Target, the chaperone NapD from Colwelliaceae: MTSETTKQAEFHVASFVAQITPTCEDEFKDLITAIPGAEVHAISETGKIVFTIEATQQYIIGNYIDTIKSNTGLLTLAPVYHQYITEE

Starting design, an 89-residue minibinder: SRKRFMILLIERNLKILERPEPLTYEEFLGILDIIVYAYAQVGPSPKVGITPLILILDEEEKKKYAKDPEFKKKMKEYLEWALKKVKAQ

The two are predicted to dock like this:
Amino acid sequence: MTSETTKQAEFHVASFVAQITPTCEDEFKDLITAIPGAEVHAISETGKIVFTIEATQQYIIGNYIDTIKSNTGLLTLAPVYHQYITEE
Amino acid sequence: SRKRFMILLIERNLKILERPEPLTYEEFLGILDIIVYAYAQVGPSPKVGITPLILILDEEEKKKYAKDPEFKKKMKEYLEWALKKVKAQ
């Protein structure tokens, strides 16, 4: 049985490291915190921020990343890894 | 449920860590991804010194950790601890 409309639940987690302009760290943290399923986990002394995004579909994460990339305080954004699992 | 997915992700990566073969770099990054995610949920382990800041290291340093058997043991110990904490919630 195959179907592009199969109702299998998916769960996606992706992790990222962002380098932020020092004067924009609080604004960037607020941006991430406002994203459903996103969370800031660590901030380095050099202005790097570790965060994750969880979602039920990959494209949801991609859409949020597009929004994050438009932030003017963001210097670099590096995806670290992305995993997902499907519940039957 | 979110808790159930987290358990399954941790267990999948523990199976990789239990293999005798050295980790590939992709496997290492995948395990770090789940460690960081678990850390957000259950916090630092009192017995294992692992922190999400490991992700901030440059690629050359991360590749050294990926090959380090002592770090592999730490990753396994952290995820074992985290799994118990998640299941107890």

The site lay mainly on NapD's strands. Binder helix 1 covered target Phe11 and Ile85, helix 2 crossed target Val13, Ser15, Tyr81 and Gln83, and helix 3 reached target His41 and Val50. All structures and outcomes were computed from models rather than measured. Each round started from the best design so far, the baseline.

Round 1 altered the binder by Asp33→Glu and Leu53→Glu, and its predicted grip tightened greatly. On helix 2, Glu33 kept the hydrogen bonds to target Ser15, added one to Gln83, and reached Val13 and Ala14. On helix 3, Glu53 largely gave up leucine's contacts with target Ala42 and Ser44. The pair, whose effects were not separated here, became the baseline.

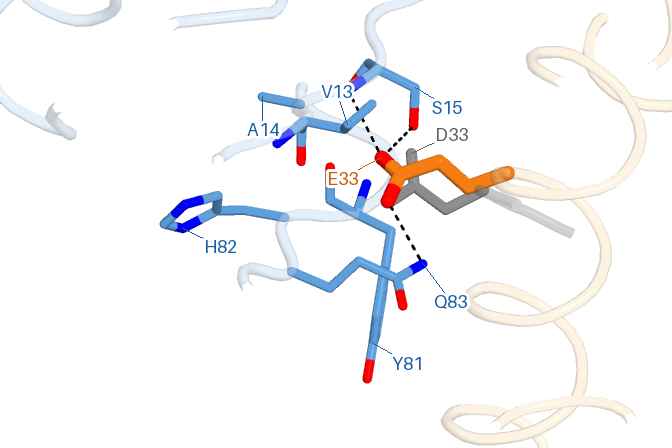
Asp33→Glu, old side chain gray and new orange, with target residues including Ser15 and Gln83 in blue. Each close-up shows one of several predicted models, with close polar atoms joined by dashes; a bond that most other predictions lack is treated as absent in the text.

In round 2, the binder bearing Glu33→Asp was predicted to engage NapD less tightly than the baseline. Aspartate held target Ser15 and Tyr81 but lost Val13, Ala14 and Gln83, suggesting that glutamate's extra methylene supplied useful reach in this background. Glu33 stayed.

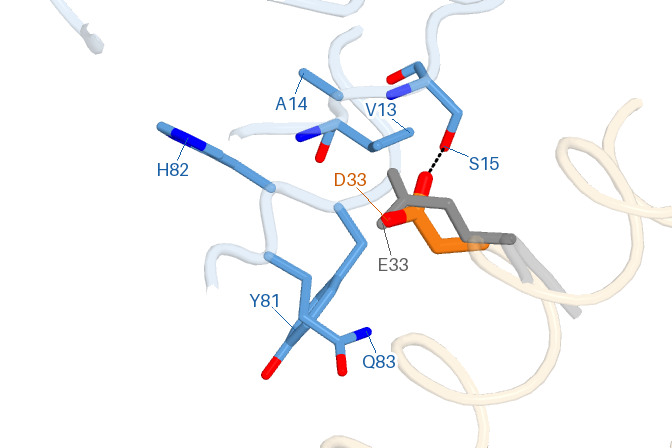
Glu33→Asp beside target Val13, Ser15 and Gln83.

Round 3's Leu55→Ile was annotated as lowering predicted affinity. Isoleucine kept target Val50 and added Val80, but its helix 3 neighbours Pro52 and Ile56 lost target His41 and Ala42, respectively. Branching nearer the backbone may have shifted the helix. Leu55 stayed.

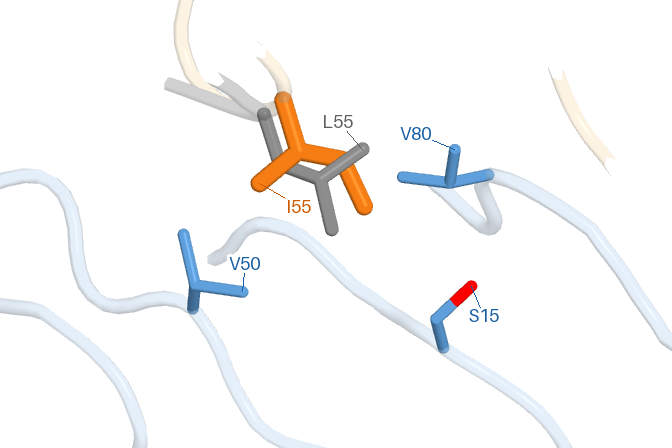
Leu55→Ile near target Val50 and Val80.

Round 4 entered Ala40→Gly, which far outperformed the baseline in predicted binding. Either residue only grazed target Glu39 and His41. Nearby on helix 2, the Val36 backbone gained a hydrogen bond to target His41, while binder Asn13 gained one to target Gln83. Removing the methyl perhaps let the helix settle better. Gly40 was carried forward.

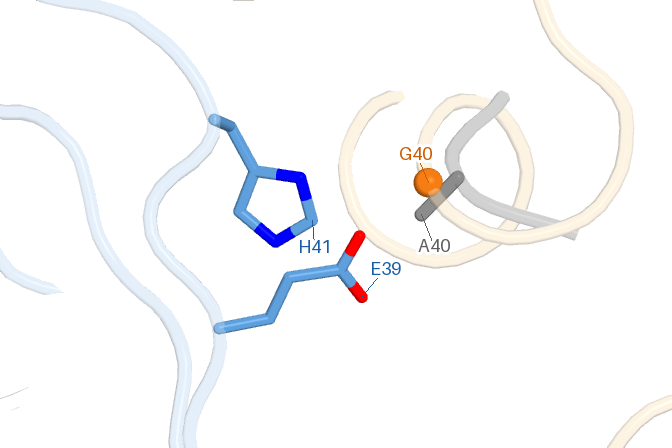
Ala40→Gly near target Glu39 and His41.

Round 5 set Glu26→Asp, Leu55→Pro and Ile56→Val against the baseline, and modelled binding was far inferior. Asp26 gained a hydrogen bond to target Tyr81, Pro55 still met target Val50, and Val56 traded target Val50 for Ser44. Proline may have strained helix 3, though no mutation was isolated. All were dropped.

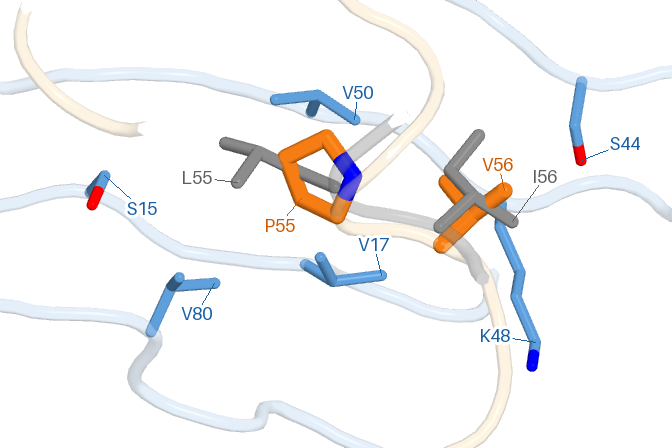
Leu55→Pro and Ile56→Val near target Ser44, Lys48 and Val50.

Round 6 altered helix 1 by Leu9→Gln, loosening the predicted grip sharply. Leucine had rested against target Phe11, Gln83 and Ile85; glutamine hydrogen-bonded to Gln83 but left Phe11, and neighbouring contacts rearranged. An amide probably suited this largely nonpolar patch poorly. Leu9 stayed.

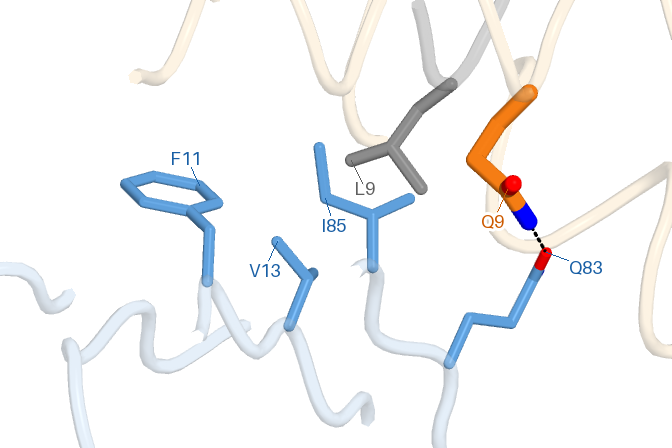
Leu9→Gln among target Phe11, Gln83 and Ile85.

In round 7, the binder bearing Asn13→Gln and Pro52→His was expected to engage far less tightly. Gln13 preserved the hydrogen bond to target Gln83, and His52 added one to the backbone of target His41. Binder Glu33 lost target Ala14, but the contacts hardly explained so large a drop. Neither mutation was kept.

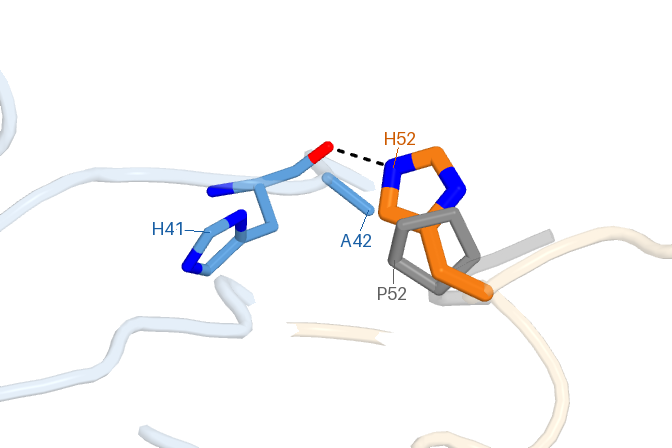
Pro52→His beside target His41 and Ala42.

Round 8's Glu33→Arg was annotated as strongly lowering predicted affinity. The variant could not be placed reliably on NapD. A long, positive hydrogen-bond donor presumably could not replace the carboxylate that accepted bonds from target Ser15 and Gln83. The baseline stood.

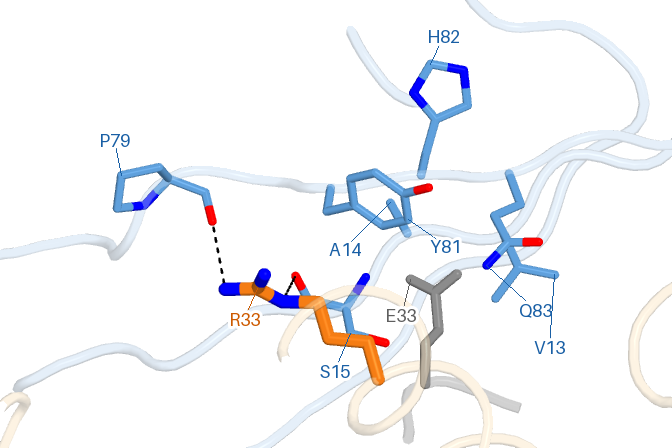
Glu33→Arg with target Ser15, Tyr81 and Gln83.

Round 9 entered Leu9→Phe, which fell far below the baseline in predicted binding. The ring exchanged target Phe11 for Tyr84, and helix 1 contacts shifted just as with glutamine. Leucine's shape therefore seemed to matter alongside its hydrophobicity, and it was retained.

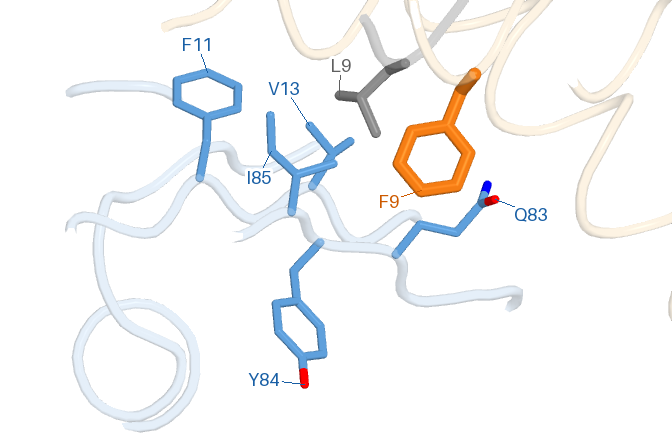
Leu9→Phe among target Phe11, Tyr84 and Ile85.

Round 10 compared Arg2→Gln plus Glu53→Ile with the baseline, and computed binding was far inferior. No dependable complex emerged. Arg2 had formed a salt bridge with target Glu54, whereas Glu53 only skimmed the target, making the lost bridge a plausible but unproven cause. Both mutations were discarded.

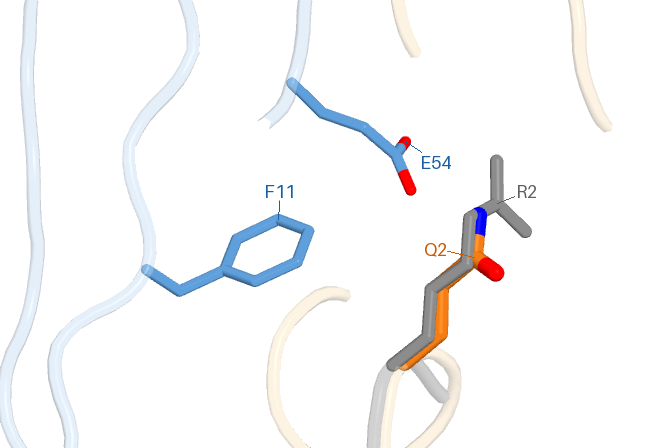
Arg2→Gln near target Phe11 and Glu54, with the variant laid onto the earlier design's pose.

Round 11 altered helix 1 by Arg2→Phe, Phe5→Ile and Leu8→Val, and the predicted grip loosened greatly. The binder's placement was uncertain. The set removed the charge paired with target Glu54 and shrank two side chains near target Ile85; either could have contributed. None was kept.

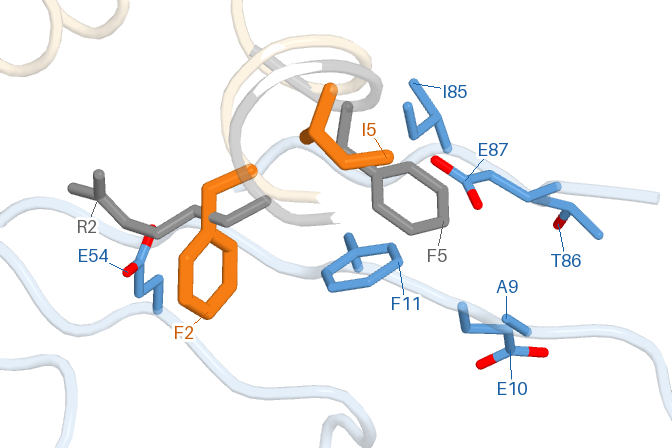
Arg2→Phe and Phe5→Ile with target Phe11, Glu54 and Ile85.

In round 12, the binder bearing Phe5→Ile, Gly30→Tyr and Glu33→Lys was predicted to engage far less tightly. Its contacts could not be assigned with confidence. Lysine reversed the charge facing target Ser15, and tyrosine may have crowded the spot where the Gly30 backbone bonded to target Gln83. The set was dropped.

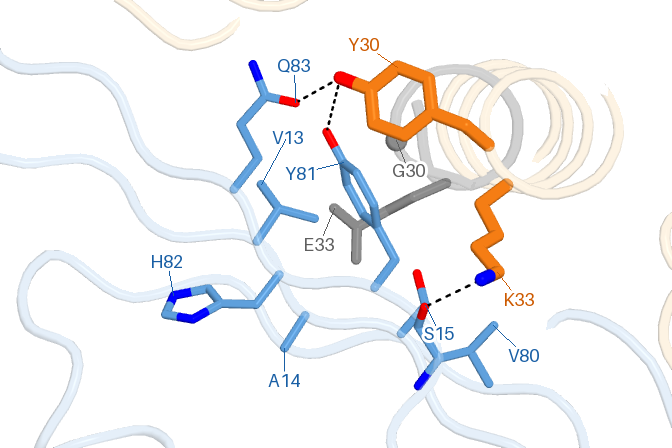
Gly30→Tyr and Glu33→Lys with target Ser15, Tyr81 and Gln83.

Round 13's Arg4→Leu with Phe5→Trp was annotated as roughly preserving predicted affinity. Leu4 gave up the salt bridge to target Glu87, while the larger Trp5 kept phenylalanine's contacts and added target Glu10 and Thr86. Gain and loss may have cancelled, and the baseline stood.

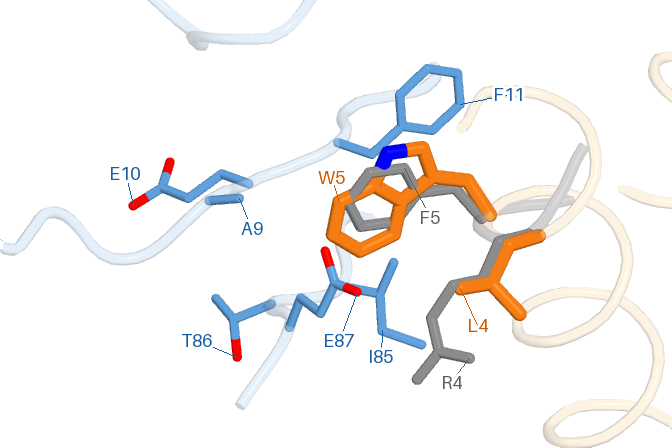
Arg4→Leu and Phe5→Trp near target Phe11, Ile85 and Glu87.

Round 14 entered Phe5→Glu and Tyr37→Trp, which about matched the baseline in predicted binding. Glu5 still lay against target Phe11 and Ile85 but brought a like charge near Glu87. On helix 2, Trp37 reproduced tyrosine's contacts with target Phe11 and Val13 and its hydrogen bond to Glu54, as an aromatic donor can. Neither was adopted.

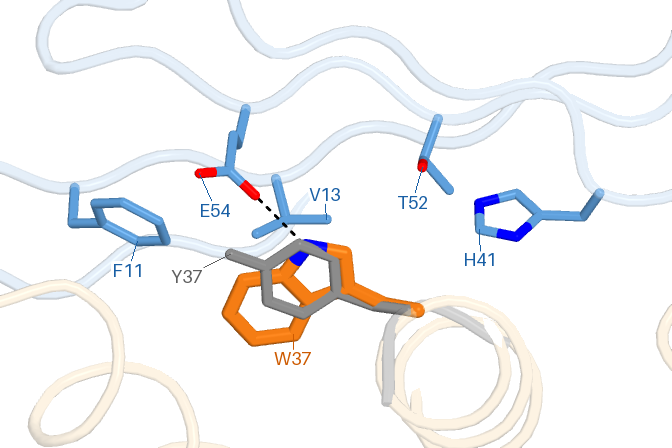
Tyr37→Trp among target Phe11, Val13 and Glu54.

Round 15 set Arg4→Lys against the baseline, and modelled binding was practically indistinguishable. Lysine lost some packing against target Glu87 but kept the salt bridge, so either cation appeared to serve. Arg4 stayed.

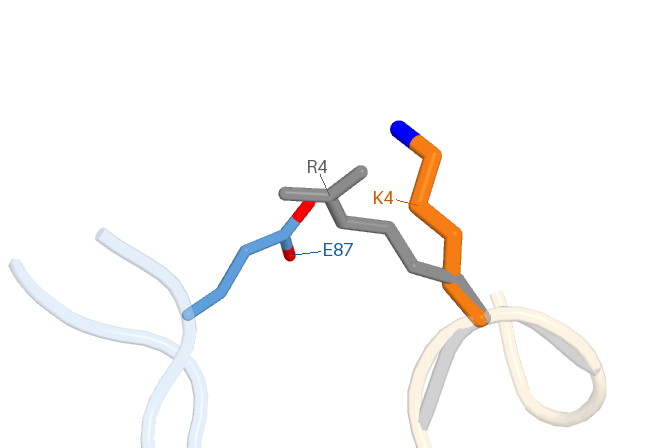
Arg4→Lys beside target Glu87.

Round 16 altered the binder by Phe5→Met, Glu33→Asp and Tyr39→Arg, and its predicted grip tightened. Flexible Met5 kept the ring's contacts and added target Glu10 and Thr86. Asp33 held target Ser15 and, unlike in round 2, also Val13 and Gln83. Binder position 39 had no lasting target contact before or after. No mutation could be credited alone, and all three entered the baseline.

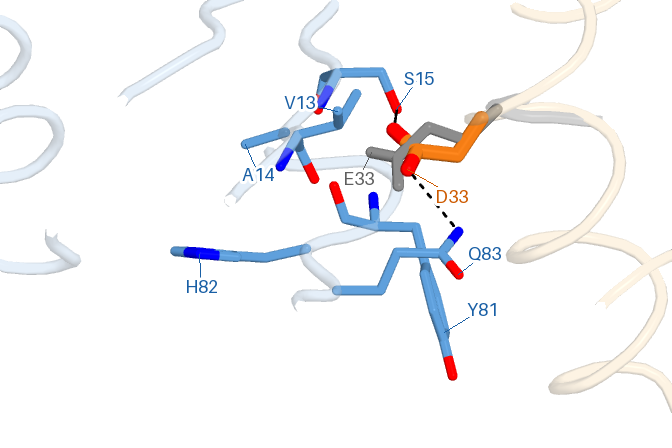
Glu33→Asp with target Val13, Ser15, Tyr81 and Gln83.

In round 17, the binder bearing Met5→Val, Leu9→Glu and Gly30→Asn was expected to engage far less tightly. Modelling gave no trustworthy arrangement. Valine offered less reach, glutamate put charge where leucine had met target Phe11 and Ile85, and asparagine added bulk by target Gln83. Any might have hurt, and none was kept.

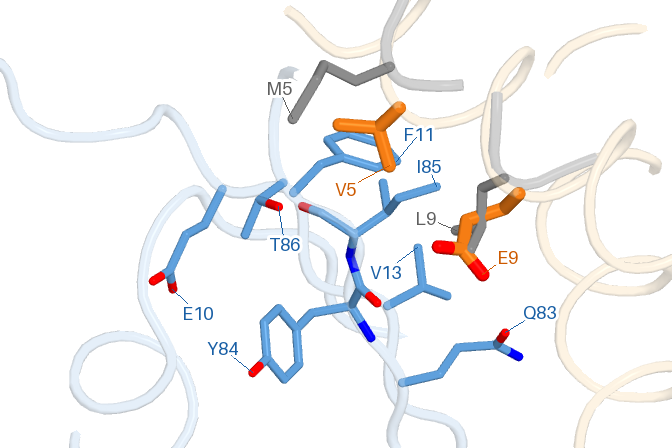
Met5→Val and Leu9→Glu near target Phe11 and Ile85, with the variant laid onto the earlier design's pose.

The best design came from round 16 and ranked far above the start in predicted binding. It carried Phe5→Met, Tyr39→Arg, Ala40→Gly and Leu53→Glu, with position 33 back at aspartate.

Final sequence: SRKRMMILLIERNLKILERPEPLTYEEFLGILDIIVYARGQVGPSPKVGITPEILILDEEEKKKYAKDPEFKKKMKEYLEWALKKVKAQ

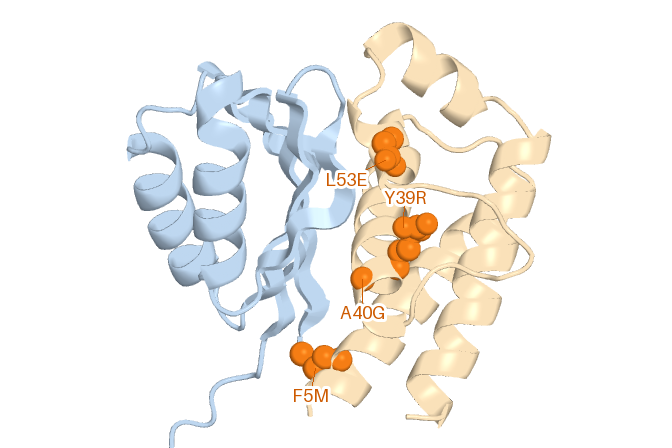
The final complex, target pale blue and binder pale orange, with side chains that differ from the start as orange spheres.

For this target, the predictions favored a carboxylate at binder position 33, bonding to target Ser15 and Gln83. Glutamate won the direct comparison, though aspartate made both links in another background. Over target Phe11 and Ile85, they favored leucine at position 9, while position 5 was more permissive, with methionine, phenylalanine or tryptophan giving broad contact. Helix 2 did best with glycine at 40, and kept Gly30 and an aromatic donor at 37. At the edges, Arg2 paired with target Glu54, Leu55 covered target Val50, and position 4 took either arginine or lysine.

The predictions disfavored a positive charge at 33, glutamine or phenylalanine at 9, and isoleucine at 55. Bulk at 30, β-branching at 5, proline at 55, and replacing Arg2, Asn13 or Pro52 also looked risky, although these were seen only alongside other mutations.